# Fitting a minibinder to a methyltransferase-like protein

Let's begin with the surface our binder covers: a stretch of beta structure, with helices beside it and loops at either end. It belongs to histamine N-methyltransferase-like isoform X1, from Ptychodera flava.

Here is the target: MYESYQTLTDRFEKVHMYCSETFPDIVMGNFKRSQQPGETENPEVFRHFGIGSGSGDFDVLILTKLAERLPRIEATITEPSGEMLANFKSAISESESDALQKVKFTWNRATIEDYMKTPQGTKFHCIFLCGVLAYFKDVDQVLQYLYSILADNGTILIVTEAGNNSSIFYELWYPGRFPSIDTE

And here is our starting minibinder, 70 residues long: MRVVLSENDFVIVPLTKPKDADSDGWELKVMVFTEDDDFVEVSLDGIPPDDPETFRRVVEDAFDQFLRRR

Predicted structure:
Amino acid sequence: MYESYQTLTDRFEKVHMYCSETFPDIVMGNFKRSQQPGETENPEVFRHFGIGSGSGDFDVLILTKLAERLPRIEATITEPSGEMLANFKSAISESESDALQKVKFTWNRATIEDYMKTPQGTKFHCIFLCGVLAYFKDVDQVLQYLYSILADNGTILIVTEAGNNSSIFYELWYPGRFPSIDTE
Amino acid sequence: MRVVLSENDFVIVPLTKPKDADSDGWELKVMVFTEDDDFVEVSLDGIPPDDPETFRRVVEDAFDQFLRRR
Repeated sequence: MYESYQTLTDRFEKVHMYCSETFPDIVMGNFKRSQQPGETENPEVFRHFGIGSGSGDFDVLILTKLAERLPRIEATITEPSGEMLANFKSAISESESDALQKVKFTWNRATIEDYMKTPQGTKFHCIFLCGVLAYFKDVDQVLQYLYSILADNGTILIVTEAGNNSSIFYELWYPGRFPSIDTE
Repeated sequence: MRVVLSENDFVIVPLTKPKDADSDGWELKVMVFTEDDDFVEVSLDGIPPDDPETFRRVVEDAFDQFLRRR
């Protein structure tokens, strides 16, 4: 079966299943725990941040499932390609999901580096990066920024190829990148 | 029977920020699609290794232990 399943299509199918069947439950549970009495002034708004999302194939899967169960979702999308943003918007308008139509989108035609220049004070419960790490000029700077705007119990979801370059795991988790992990 | 990550494997890393300032750390999970089409969730805590090759081996050891439990 089974070496033929090592195609790029097979790998995207597994990411597709995770984003639609597993990950929404994880972030939903984390979000509801953060909404215990006395937590925030807007405990019911779930905030998603998509970075370099392209045409939004996986963002839409996650948001559709969340919107079926959460009353208020706001999604901020940062993508420098106007063509990809247009495709993303078309995918939303063509979707038959009534739940997805309730998500409030904010569109930023910009790189993440440009977005970082104008902090908004917004914290996010989900930050999604799919296949974009290689395009960042300074991965450490971007990731530290993302960690600083992550809400309590919020999750950064990174999907990337493992590759034969072992440094990818180091770039995801090394001393000094996470405040509570690095004790040097 | 060590699991060795190939260049064609995908890695899914959900990294969750702890709610309580007294928490010992962020929850880092690494999920890898192997050639058997299963993926293994690894929860990493504490101080990560300083070099990428040692970190890769920690992840591979966790996958191997997961497969032995199946």

Every complex I describe is modelled, and every binding outcome is predicted rather than measured. A script picks the changes, and each mutant is built on, and compared with, the best design so far.

## The first strand and the helix

The Phe10Ile + Phe55Leu + Phe63Leu mutant is predicted to gain affinity for the target. The starting design has no reliable placement, but this one does. Binder Ile10, on the first strand, rests against target Phe12. In the binder's helix, Leu55 meets target Phe169 and Trp173, while Leu63 makes no lasting contact. Smaller aliphatic side chains may fit these aromatic surfaces better than rings do, though we can't separate the three changes. We carry them all forward.

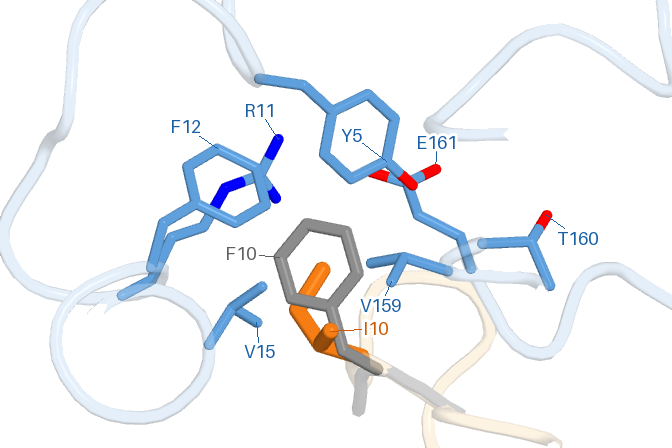
Phe10Ile near target Arg11, Phe12 and Val15, with the old side chain gray, the new one orange and target residues blue. Dashes in these pictures mark polar contacts in a single prediction; a bond that most other predictions lack is treated as absent in the text.

With Val11Asn + Leu15Tyr + Glu53His in place, the binder is expected to bind far worse. Before the changes, binder Val11 and Leu15 pair their backbones with target Thr160 and Ile156, and Val11 also touches target Ala162 and Phe169. Binder Glu53, in the helix, has no regular partner. Afterward, no convincing complex forms. A polar asparagine in a greasy spot could be to blame, as could the bulky tyrosine.

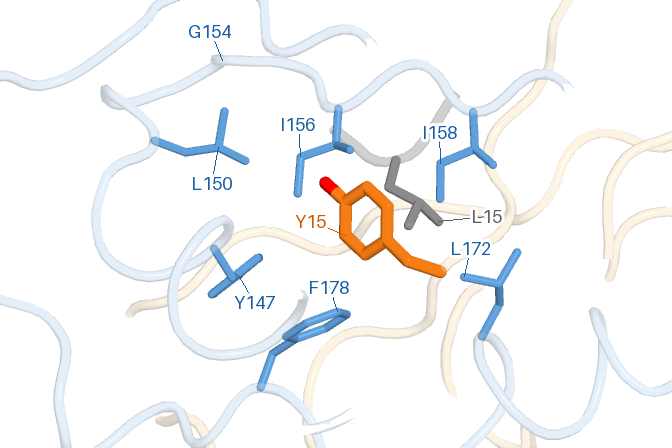
Leu15Tyr, laid onto the earlier design's pose, near target Tyr147, Ile156 and Leu172.

## The loop leading into the strand

The predicted effect of Ser6Asn + Glu7Asp + Asp37Leu is that binding stays about the same. Binder position 6 still only grazes target Ala162. Binder Asp7 keeps the backbone hydrogen bond to target Gly163 and adds one to Ala162. On the binder's third strand, Leu37 lets go of target Lys14, but as the pose shifts, binder Asp38 forms a salt bridge with that lysine. Some hydrophobic packing disappears, including binder Ile10 against target Phe12. Gains and losses seem to cancel, and we keep the best design so far.

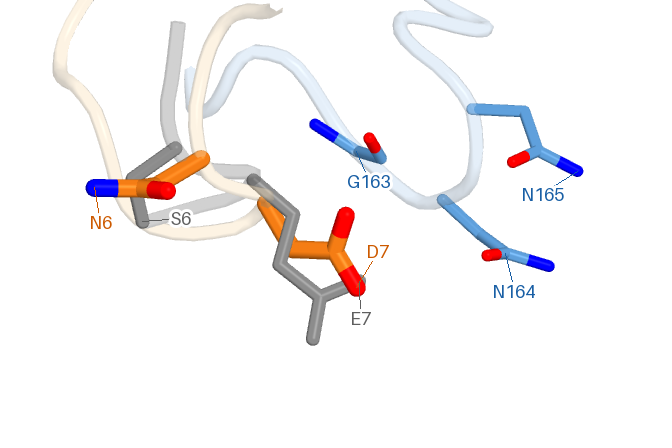
Glu7Asp + Ser6Asn beside target Gly163, Asn164 and Asn165.

What Ser6Asn + Asn8Phe + Val30Pro produces is much weaker predicted binding. Binder Ser6 and Asn8 only brush the target beforehand, whereas Val30, on the second strand, lies against target Phe169. The mutant can't be placed with confidence. We have just seen Asn6 tolerated in other company, so I suspect the other two, especially proline, which lacks the amide hydrogen that strands use for pairing.

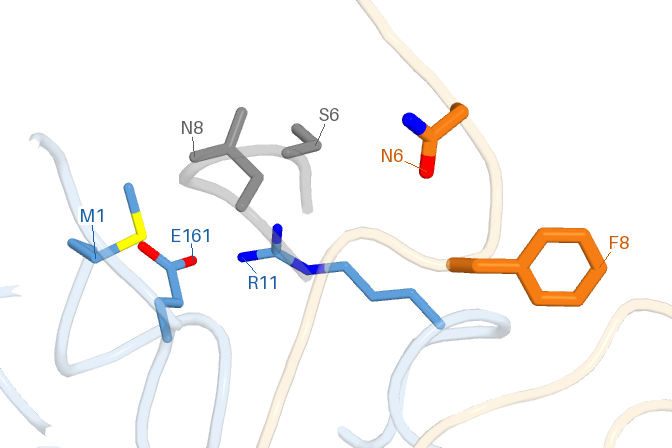
Asn8Phe + Ser6Asn, laid onto the earlier design's pose, near target Met1, Arg11 and Glu161.

## Along the paired strands

Leu15Phe + Gly46Glu + Val59Ala is predicted to be detrimental to binding. In the best design so far, binder Leu15 pairs with target Ile156, loop residue Gly46 skims target Trp173, and helix residue Val59 leans on target Phe169. The mutant has no dependable pose. Alanine may be too short to maintain that packing, and phenylalanine may crowd the strand.

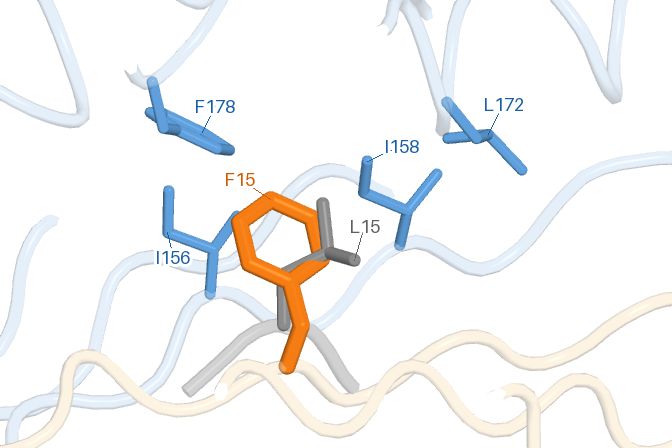
Leu15Phe among target Ile156, Ile158, Leu172 and Phe178.

The computed effect of Glu7Gln + Leu15Phe + Asp51Leu + Val59Leu on binding is a reduction. Binder Glu7 starts out hydrogen-bonded through its backbone to target Gly163, while binder Asp51, in a loop, has no consistent partner. Again the placement becomes uncertain. This mutant and the previous one both introduce Phe15 and replace Val59, so either position could be responsible.

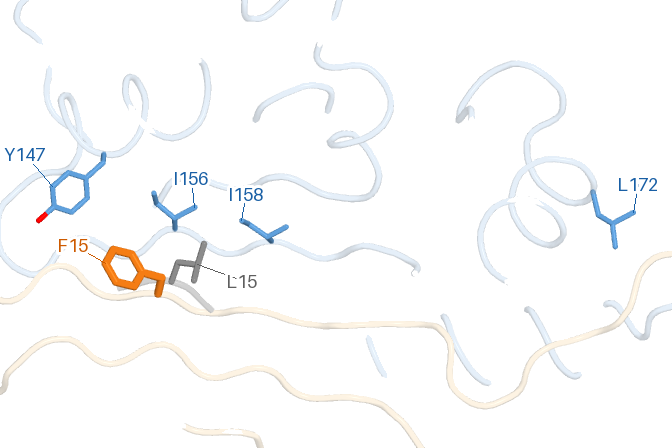
Leu15Phe beside target Tyr147, Ile156, Ile158 and Leu172.

The Lys17Gln + Leu28Gly + Phe33Lys mutant is predicted to lose a great deal of affinity. Binder Lys17 initially lies along target Tyr147 and Leu150, with backbone bonds to Asn153 and Gly154. On the binder's second strand, Leu28 meets target Trp173, and Phe33 covers target Lys14 and Val15. No clear pose survives. Glycine removes a packing side chain, and the new lysine would face another positive charge; both plausibly hurt.

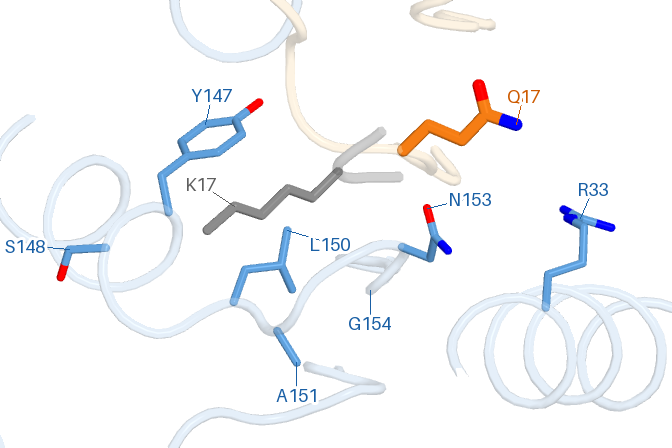
Lys17Gln near target Tyr147, Leu150, Asn153 and Gly154.

With Glu7Pro + Leu15Gln + Lys19Arg + Asp37Asn in place, the binder is expected to bind better. Binder Gln15 keeps its backbone pairing with target Ile156, and now both touches and hydrogen-bonds to target Tyr147. Its amide offers polar chemistry that leucine lacks, without a ring's bulk. Further along the strand, binder Arg19 adds a hydrogen bond to the backbone of target Arg33. Binder Pro7 makes backbone bonds to target Ala162 as well as Gly163, while binder Asn37 eases away from target Lys14. The pose shifts too, so no single change earns the credit. All four go forward.

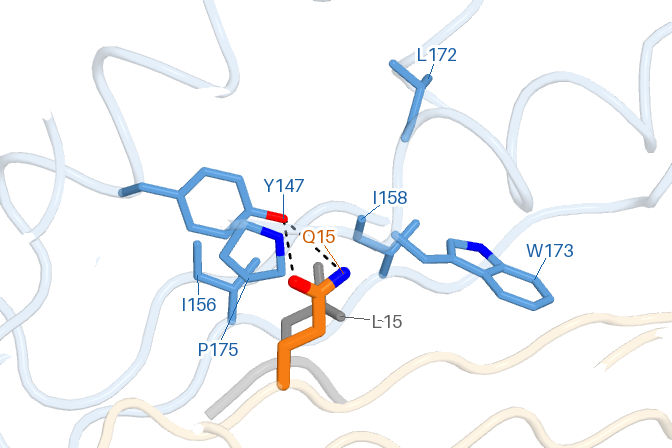
Leu15Gln beside target Tyr147, Ile156 and Trp173.

## The flanks of the interface

The predicted effect of Val4Pro + Pro18Ile + Phe33Ile is that binding gets stronger. The local contacts hardly explain it: binder position 4 still has no stable partner, position 18 still only skims the target, and Ile33 sits against target Lys14 as phenylalanine did. Elsewhere, binder Pro7 gains target Asn164, binder Ile10 gains target Val15, and binder Val13 trades target Trp173 for Leu172. The benefit may be indirect. This becomes the best design so far.

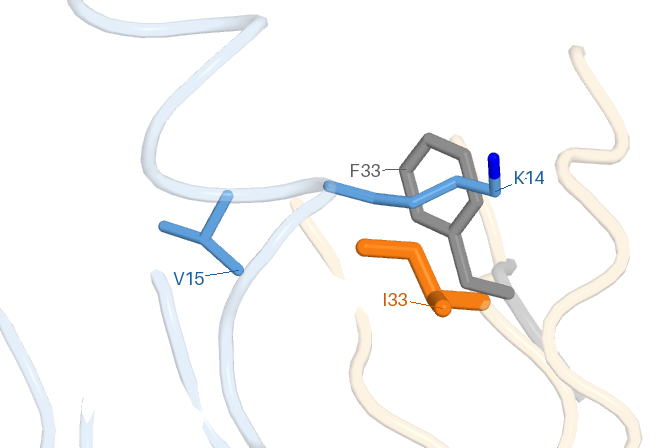
Phe33Ile next to target Lys14 and Val15.

What Arg19His + Pro49Lys + Asp51Tyr + Pro52Val produces is weaker modelled binding. Binder His19 retains arginine's contacts with target Asp152 and Asn153, and binder loop positions 49 and 51 remain unengaged. But where binder Pro52, in the helix, rests on target Tyr170, valine merely grazes target Tyr147. The binder shifts, and its Leu5 and Ile10 leave target Phe169 and Phe12. Proline's compact ring may help seat the helix.

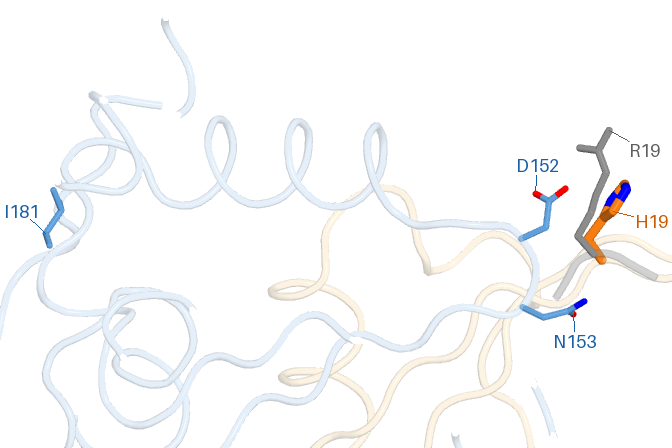
Arg19His near target Asp152, Asn153 and Ile181.

Leu5Gln + Pro7Lys + Ile33Met + Pro52Leu is predicted to be strongly detrimental. In the binder's loop, Gln5 gives up leucine's packing against target Ala162 and Phe169, and Lys7 loses the backbone bond to target Gly163. Binder Met33 still reaches target Lys14, but position 52 moves from target Tyr170 to Tyr147 as the pose changes. My reading is that a more polar, more flexible loop holds less well, while the helix also slips.

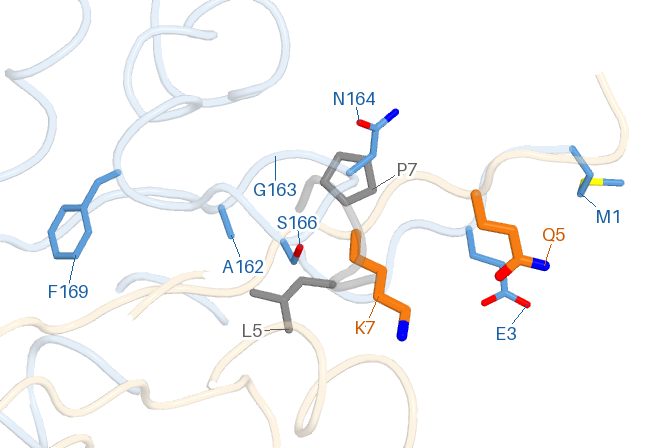
Pro7Lys + Leu5Gln near target Ala162, Gly163, Asn164 and Phe169.

## The strand's center and the helix face

The computed effect of Val13Leu + Lys29His + Glu60Leu on binding is a large reduction. Beforehand, binder Val13 pairs with target Ile158 and touches Leu172, binder Glu60 hydrogen-bonds to target Ser166, and binder Lys29, on the second strand, has no steady partner. The mutant finds no trustworthy placement. Leucine may suit the strand less well than beta-branched valine, and at position 60 its side chain cannot hydrogen-bond.

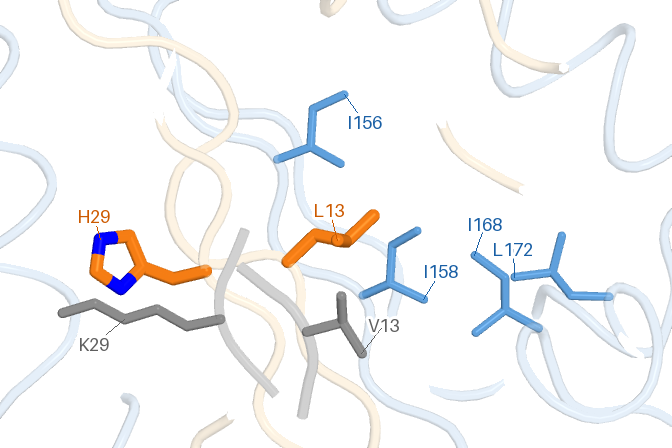
Val13Leu + Lys29His, with target Ile156, Ile158, Ile168 and Leu172.

The Leu5Gln + Val13Leu + Gln15Glu + Glu53Lys mutant is expected to lose much of its affinity. The first two changes revisit hydrophobic contacts with target Phe169 and Leu172. The others alter the charge of binder Gln15 and Glu53, which hydrogen-bond to target Tyr147 and Tyr170, respectively. With no reliable pose afterward, we can't tell which disturbance matters most.

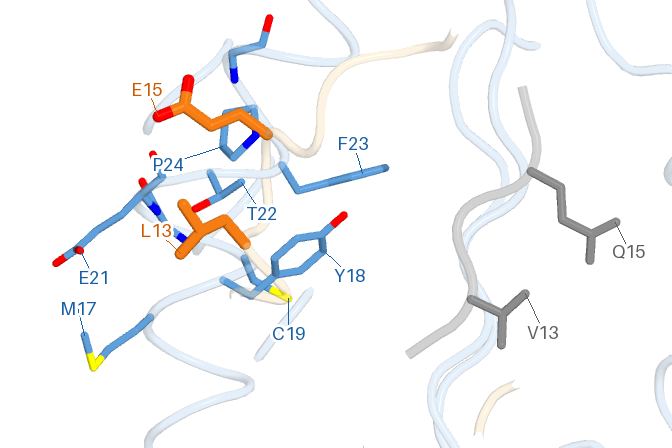
Gln15Glu + Val13Leu, laid onto the earlier design's pose, with target Met17 through Asp25.

With Asp9Met + Pro14Phe + Lys17Asp + Pro52Glu in place, the binder is predicted to bind far worse. Going in, binder Asp9 makes a backbone bond to target Ala162, binder Pro14 rests on target Leu157, and binder Lys17 forms a salt bridge with target Asp152. The mutant has no well-defined position. Aspartate at 17 could turn attraction into repulsion, phenylalanine could crowd the strand, and the proline facing target Tyr170 is gone.

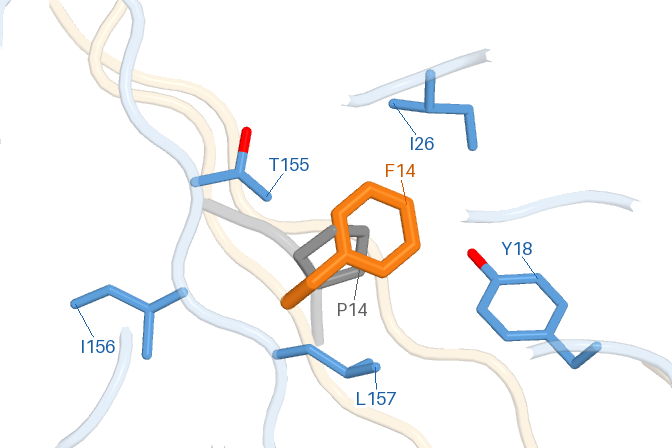
Pro14Phe near target Tyr18, Ile26 and Leu157.

The predicted effect of Ser6Glu + Pro52Glu + Glu60Leu is that binding gets much weaker. Binder Ser6 has only a glancing contact with target Ala162 to lose, but binder Pro52 and Glu60 tie the helix to target Tyr170 and Ser166. Putting charge at a packing site and grease at a hydrogen-bonding site may explain why no convincing complex remains.

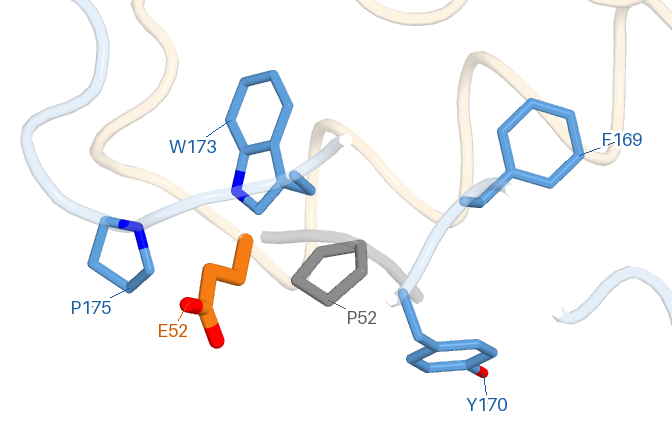
Pro52Glu, laid onto the earlier design's pose, near target Phe169, Tyr170 and Trp173.

## The whole interface

The best design overall combines Phe10Ile + Phe55Leu + Phe63Leu, then Glu7Pro + Leu15Gln + Lys19Arg + Asp37Asn, then Val4Pro + Pro18Ile + Phe33Ile. It is predicted to bind far better than the start, with a confidently modelled interface.

Here is its sequence: MRVPLSPNDIVIVPQTKIRDADSDGWELKVMVITEDNDFVEVSLDGIPPDDPETLRRVVEDALDQFLRRR

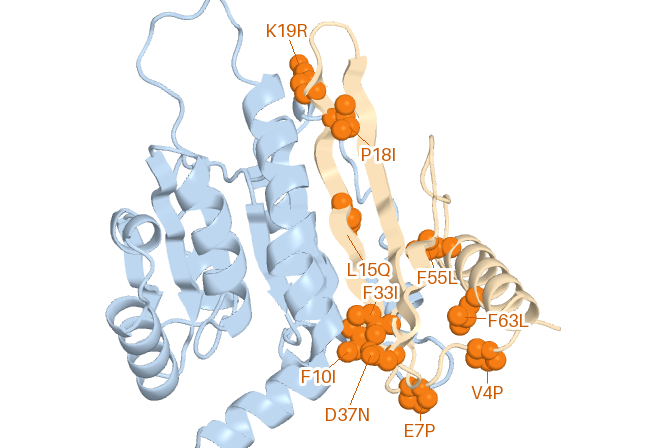
The final complex, with the target pale blue, the binder pale orange and side chains that differ from the start as orange spheres.

So what does this target want? The predictions favor a binder loop and strand, positions 7 through 17, whose backbone pairs along the target from Gly163 back to Asn153. They favor modest hydrophobic side chains at binder positions 5 and 10 through 14, proline at 7, glutamine at 15 for target Tyr147, and lysine at 17 for target Asp152. Nearby, binder Ile33 covers target Lys14.

In the binder's helix, they favor Pro52 against target Tyr170, aliphatic Leu55 and Val59 against target Phe169, and hydrogen-bonding glutamates at 53 and 60 for target Tyr170 and Ser166.

They disfavor mutants with aromatic rings at binder positions 14 or 15, polar residues at 5 or 11, leucine at 13 or 60, reversed charge at 17 or 53, glycine at 28, proline at 30, or replacements for Pro52 or Val59. Because the changes always come in groups, each of these preferences remains an inference.